# Varying a minibinder against a Bacteroidota polysaccharide deacetylase

The binder covered a surface built around the N-terminal segment of its target, a polysaccharide deacetylase from Bacteroidota. There, an extended stretch of chain led into a short helix rich in aromatic side chains, flanked by patches that mixed aromatic, polar and positively charged residues.

Target sequence: MFLHNSPFWLRAFFPGFTWRIKTDEKKLFITFDDGPIPDITEFVLDTLRDFNAKATFFCIGDNVRKHPDIFSKVLAAGHTIGNHTFNHLNGWKTDDQEYLSNIQKCDEQLALSTVLFRPPYGRIRKTQSKVVLQNRKIIMWDVLTADFSQELTPDTVLQKSIQYSRNGSIVLFHDSIKAARNMQFTLPRYLEHYAEKGFTFEALPMKWNGI

Starting design, a minibinder of 94 residues: HYTEEERRRIRELKREIRRLLREILEKYGPRAVRKFLAHLRKDLRDDGMTDELEVAEYAVASLKEMLFVFNMWPADEEDYDNMERVVREIEAEE

All structures and outcomes here were computed, and none was tested experimentally.

At the start, the binder's second, third and fourth helices gathered around target Phe8, Trp9 and Phe13, while the loop after helix 3 reached target Lys126. Each trial mutated the binder and compared the result with the baseline, the best design up to that point.

## Trial 1: His39Val

On this prediction, His39Val would make binding weaker. In helix 2, the histidine had rested against target Phe8 and Trp9 and hydrogen-bonded to the Trp9 backbone. The variant could not be placed reliably on the target, so its contacts were unknown, but a wholly nonpolar side chain may have been a poor neighbour for that backbone. The baseline stayed.

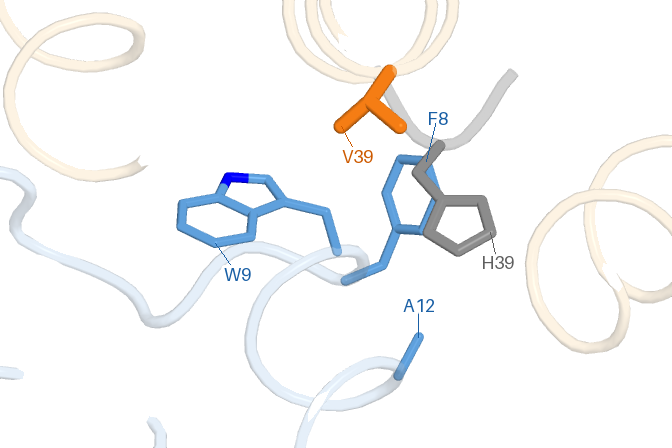
His39Val, with the old side chain in gray, the new one in orange, and target Phe8, Trp9 and Ala12 in blue. Dashes in these pictures mark polar contacts in a single prediction; the discussion ignores those that don't recur across predictions.

## Trial 2: Phe68Glu

The call for Phe68Glu was that predicted binding went sharply up. The phenylalanine in helix 3 had leaned on target Trp92. Glutamate preserved that contact and added a salt bridge to target Arg123, probably because its methylene groups could lie against the ring while its carboxylate met the positive charge. Elsewhere, binder Glu54 gained bonds to target Lys160 and Tyr164, while helix 4 lost some contact. This variant became the baseline.

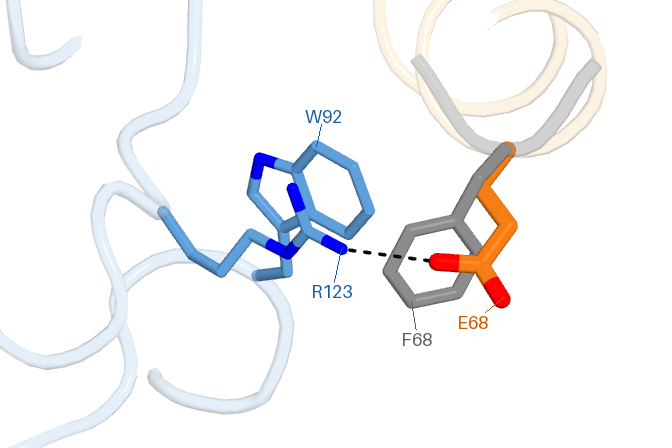
Phe68Glu beside target Trp92 and Arg123.

## Trial 3: Val69Leu and Trp73Asp

With Val69Leu and Trp73Asp together, binding was expected to fall far below the baseline. The loop tryptophan had spanned target Phe13, Phe14, Arg125, Lys126 and Ser129. Aspartate reached only Phe13 and Lys126, bonding to the latter's backbone, and binder Leu69 lost the valine's contact with target Phe14. Losing the broad aromatic surface was a plausible cause, although neither mutation was tested alone. Both were dropped.

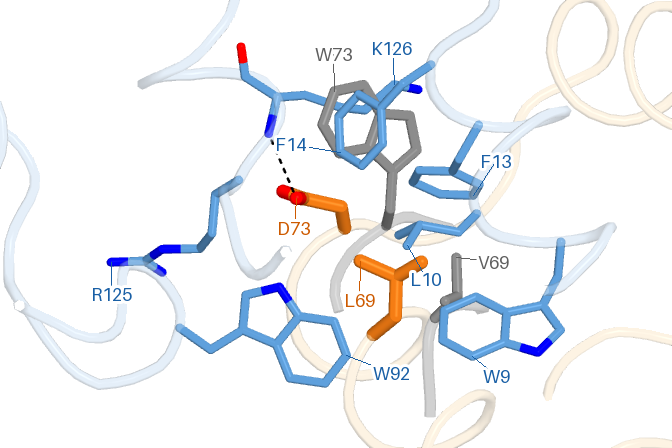
Val69Leu and Trp73Asp among target Trp9, Phe13, Phe14, Trp92 and Lys126.

## Trial 4: Glu54Leu

In this model, Glu54Leu appeared to leave binding no better or worse. The helix 3 glutamate had formed a salt bridge with target Lys160 and hydrogen bonds with target Gln163 and Tyr164. Leucine simply lay against Gln163. New packing elsewhere, on target Met1 and Asn5, may have offset the lost polar bonds. Glu54 was retained.

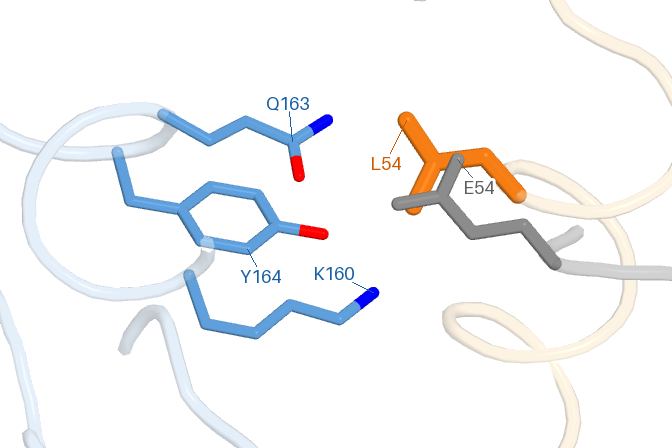
Glu54Leu facing target Lys160, Gln163 and Tyr164.

## Trial 5: Glu65Val

Introduced into the baseline, Glu65Val produced a predicted loss in binding. Valine still touched target Leu3 and Trp9 but gave up the glutamate's salt bridge to target Arg123, and binder Val69 lost contact with target Trp92. Beyond the change in charge, a short, beta-branched residue may have suited this helical position less than a longer one. The mutation was set aside.

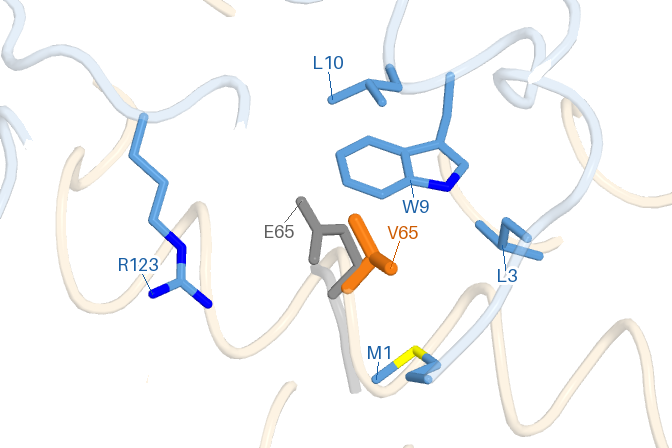
Glu65Val near target Leu3, Trp9 and Arg123.

## Trial 6: Glu54Lys

Glu54Lys was predicted to make binding much weaker. Lysine found no lasting partner to replace target Lys160, Gln163 and Tyr164, and binder Asp47 and Met49 also lost their hold on Tyr164. Since neutral leucine had been tolerated here, repulsion from target Lys160 was a likelier explanation than the missing salt bridge alone. The baseline was unchanged.

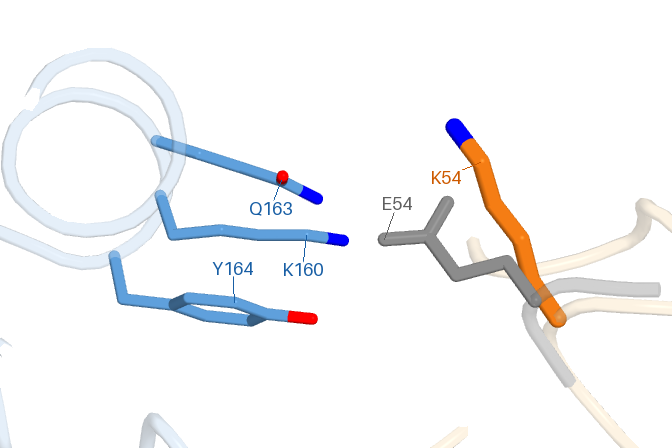
Glu54Lys with target Lys160, Gln163 and Tyr164.

## Trial 7: Asn82Phe

For Asn82Phe, computed binding was steeply down. The asparagine in helix 4 had only grazed target Ala12 and Pro15, and no dependable arrangement of the complex emerged with phenylalanine. A bulky ring might have crowded this edge of the interface, but the contacts did not establish a cause. Asn82 was kept.

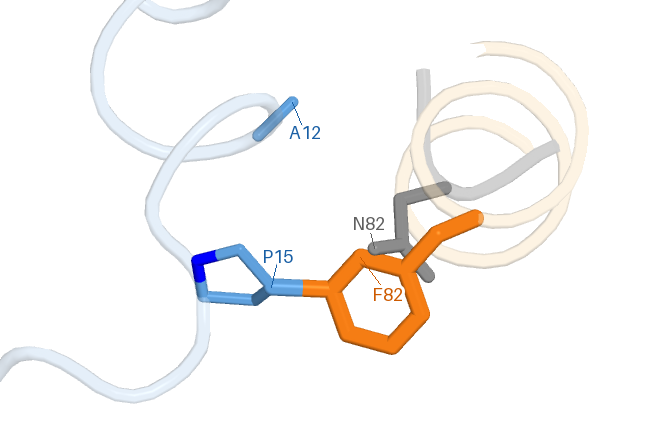
Asn82Phe next to target Ala12 and Pro15.

## Trial 8: His39Thr

With His39Thr in place, binding was expected to increase over the baseline. Threonine stayed against target Phe8 and Trp9 without the histidine's backbone hydrogen bond. Elsewhere, binder Tyr58 gained a hydrogen bond to target Asn5, and binder Val60 reached target Met1. The similarly sized valine had fared worse, so the hydroxyl probably mattered, though no direct bond to the target showed why. The mutation was carried forward.

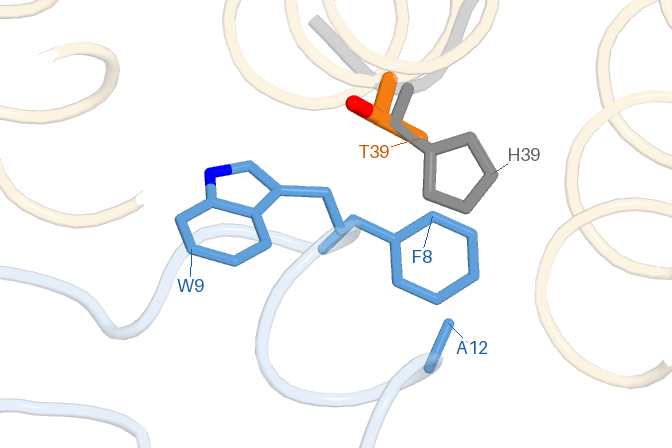
His39Thr beside target Phe8, Trp9 and Ala12.

## Trial 9: Tyr58Glu and Ala75Ser

As modelled, Tyr58Glu with Ala75Ser left the design far worse at binding. The tyrosine had covered target Leu3 and Asn5, hydrogen-bonding to the latter, and the loop alanine had touched target Phe13. The variant's placement was too uncertain to yield contacts. Both mutations put more polar groups at packing sites, so either could have been responsible. Neither was kept.

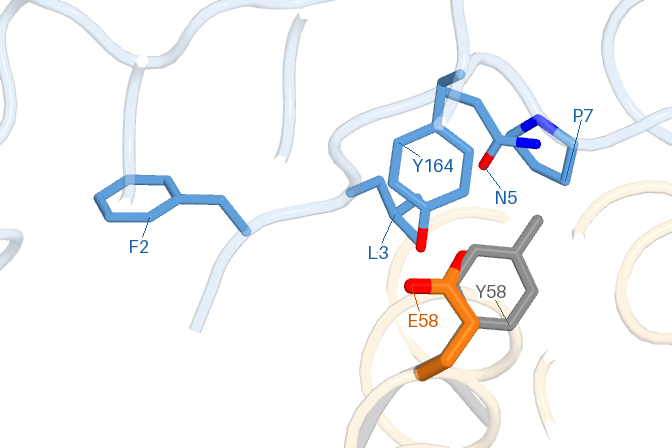
Tyr58Glu, with the variant laid onto the earlier design's pose, near target Leu3, Asn5, Pro7 and Tyr164.

## Trial 10: Ala61Val

Added to the baseline, Ala61Val produced a large loss in predicted binding. The alanine in helix 3 had sat against target Leu3. Valine touched both Met1 and Leu3 of the target, but binder Val60 lost Met1 and binder Glu65 lost Leu3. The extra bulk seemed to displace its neighbours' packing, suggesting room for only a small residue. Ala61 remained.

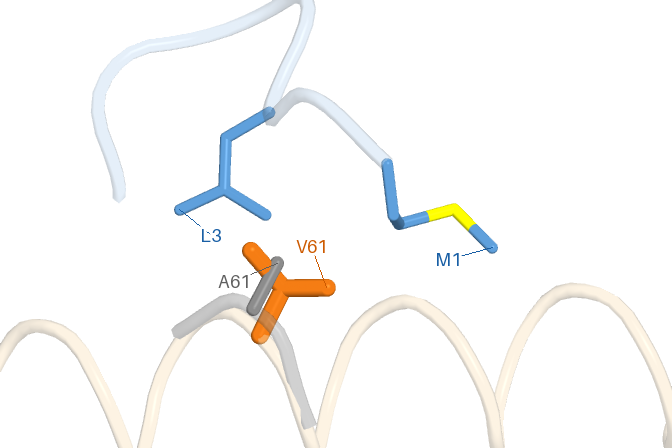
Ala61Val against target Met1 and Leu3.

## Trial 11: Asp47Tyr and Glu65Leu

On this prediction, Asp47Tyr and Glu65Leu together would make binding stronger. The aspartate in helix 2 had touched target Tyr164, hydrogen-bonded to target Asn5 and formed a salt bridge with target Arg166. Tyrosine instead lay against Tyr164 and Arg166, with a hydrogen bond to the arginine. Binder Leu65 kept contact with target Leu3 and Trp9 while giving up the salt bridge to target Arg123.

Better packing may have outweighed the lost charge pairs, but the gain could not be assigned to either mutation. Both entered the baseline.

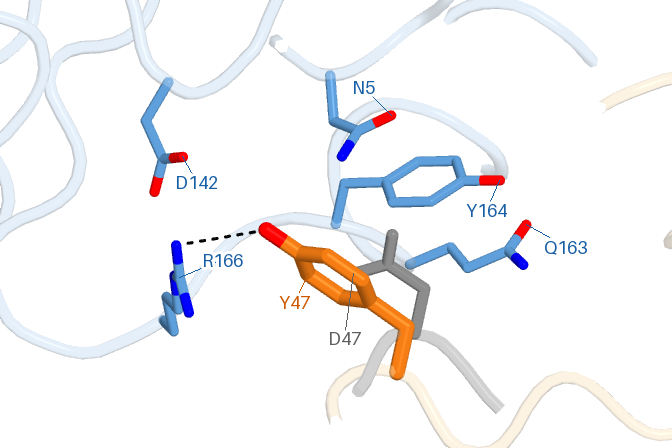
Asp47Tyr among target Asn5, Tyr164 and Arg166.

## Trial 12: Met72Glu

The call for Met72Glu was that predicted binding stayed flat. At the end of helix 3, both side chains rested on target Trp92, and the new carboxylate found no charged partner. A flexible chain alongside the ring was apparently enough. The baseline kept Met72.

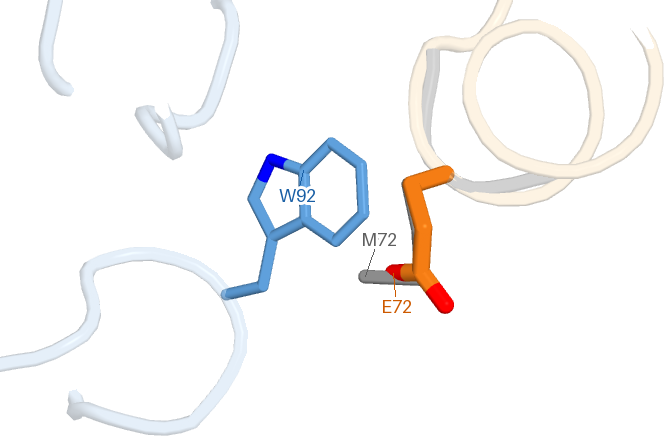
Met72Glu alongside target Trp92.

## Trial 13: Lys35Tyr

Once Lys35Tyr was introduced, binding was expected to rise above the baseline. The helix 2 lysine had made no persistent contact, whereas tyrosine packed against target Trp9 and hydrogen-bonded to the backbone of target Trp9 and Phe13. A ring tipped with a hydroxyl seemed well matched to this mix of aromatic surface and accessible backbone. Binder Trp73 also gained target Phe17, while binder Val69 lost target Phe13. The variant became the baseline.

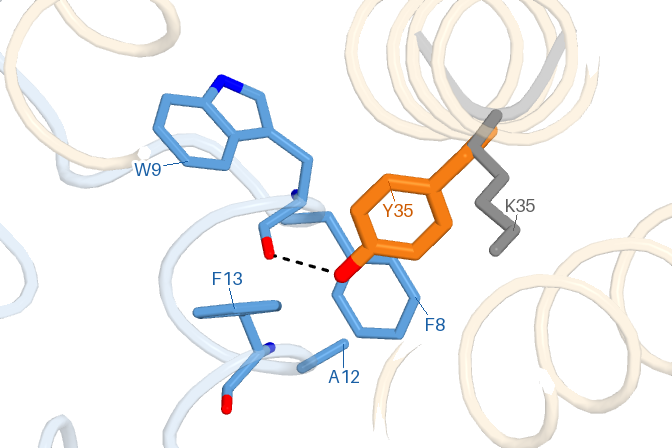
Lys35Tyr beside target Phe8, Trp9, Ala12 and Phe13.

## Trial 14: Leu65Arg and Val69Ile

In this model, Leu65Arg with Val69Ile appeared to leave binding about the same. Arginine retained the leucine's contacts with target Leu3 and Trp9, presumably through its long hydrocarbon stem. Isoleucine, like valine, touched target Trp9, Leu10, Phe14 and Trp92. The conserved packing fitted the level result, although opposing effects could have cancelled. Neither mutation was adopted.

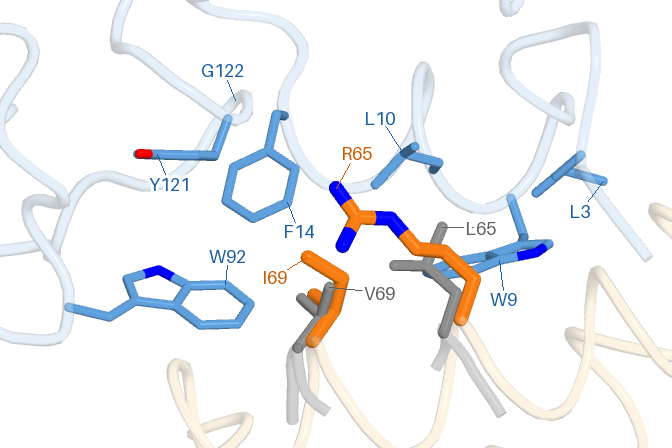
Leu65Arg and Val69Ile with target Leu3, Trp9, Leu10, Phe14 and Trp92.

## Trial 15: Tyr35Trp

Placed in the baseline, Tyr35Trp produced no net change in computed binding. Tryptophan gave up the tyrosine's backbone hydrogen bonds but extended its packing from target Trp9 to Ala12 and Phe13. Wider coverage plausibly made up for the polar contacts. Tyr35 stayed.

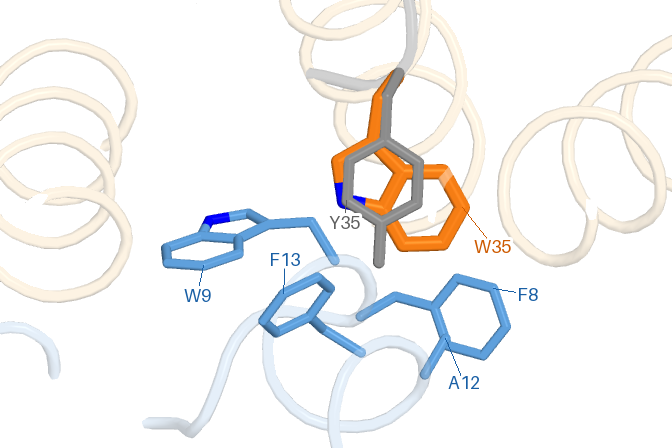
Tyr35Trp near target Phe8, Trp9, Ala12 and Phe13.

## Trial 16: Trp73Tyr

Trp73Tyr was predicted to make little difference to binding. On the target, tyrosine kept Phe14, Arg125 and Lys126, lost Phe13, Phe17 and Ser129, and gained Ile124. It also hydrogen-bonded to the backbone from target Ile124 to Lys126, which may have compensated for its smaller ring. Trp73 was retained.

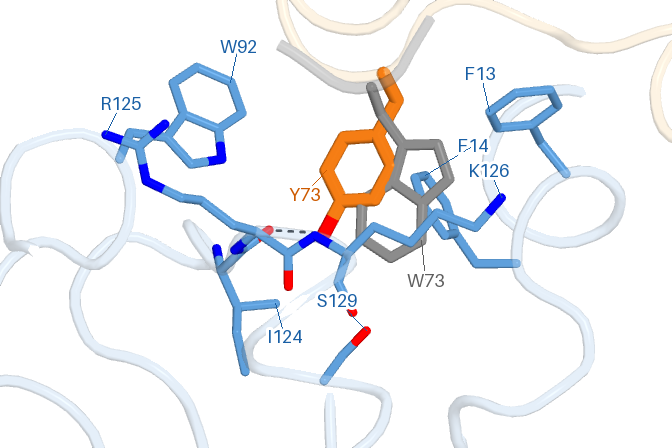
Trp73Tyr among target Phe13, Phe14, Ile124, Arg125 and Lys126.

## Trial 17: Asp76Leu

For Asp76Leu, modelled binding was flat. The loop aspartate had formed a salt bridge with target Lys126, which leucine merely brushed. That pair evidently contributed little, perhaps because water competed for both charges. The baseline did not change.

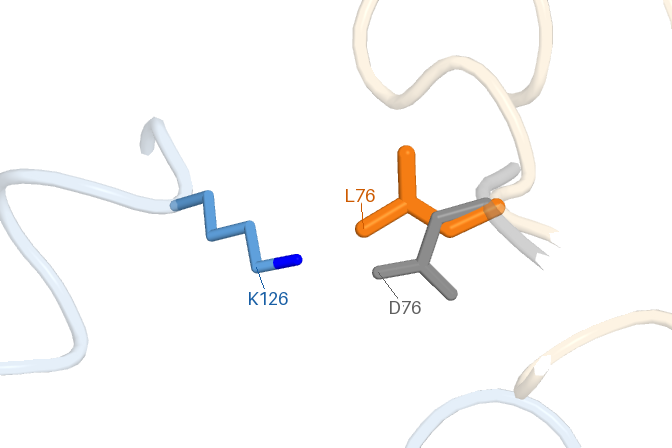
Asp76Leu next to target Lys126.

## Trial 18: Val60Leu

With Val60Leu, binding was expected to stay level with the baseline. Both residues reached from helix 3 to target Met1, and the longer side chain found no additional partner, which probably explained the lack of gain. Val60 was kept.

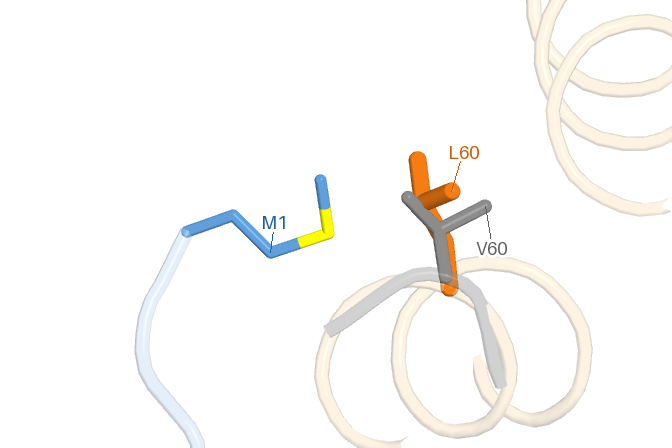
Val60Leu against target Met1.

## The best design and what the target wanted

The best design was the variant from trial 13, carrying Lys35Tyr, His39Thr, Asp47Tyr, Glu65Leu and Phe68Glu. It was predicted to bind far better than the start, with a confidently modelled interface.

Final sequence: HYTEEERRRIRELKREIRRLLREILEKYGPRAVRYFLATLRKDLRDYGMTDELEVAEYAVASLKLMLEVFNMWPADEEDYDNMERVVREIEAEE

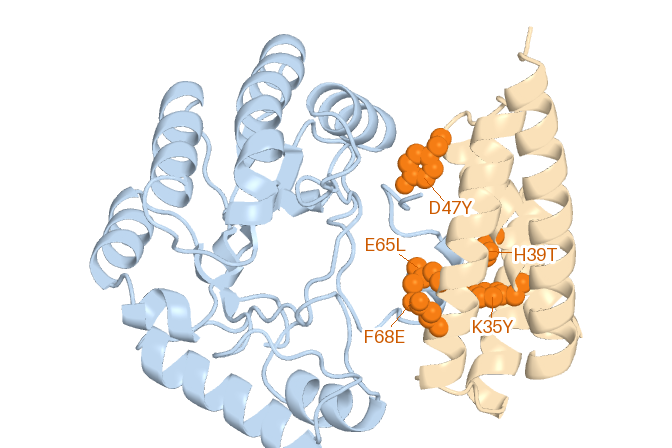
The whole final complex, with the target in pale blue, the binder in pale orange and the side chains that differ from the start as orange spheres.

The predictions favored enclosing target Phe8, Trp9, Phe13 and Phe14. On the binder, that meant tyrosine or tryptophan at 35 and 73, threonine at 39, and a hydrophobic residue such as valine at 69. Around target Leu3, they favored keeping binder Tyr58 and the small Ala61. Binder Leu65, together with Tyr47 against target Tyr164 and Arg166, was favored as a pair.

Charge mattered selectively. Glutamate at binder position 68, reaching target Trp92 and Arg123, gave the largest predicted gain, while positions 60, 72 and 76 tolerated the replacements tried. The predictions argued against lysine at 54, valine at 39, 61 or 65, and phenylalanine at 82. They also disfavored replacing the rings at 58 and 73 with acidic side chains, though those mutations were tested only alongside others.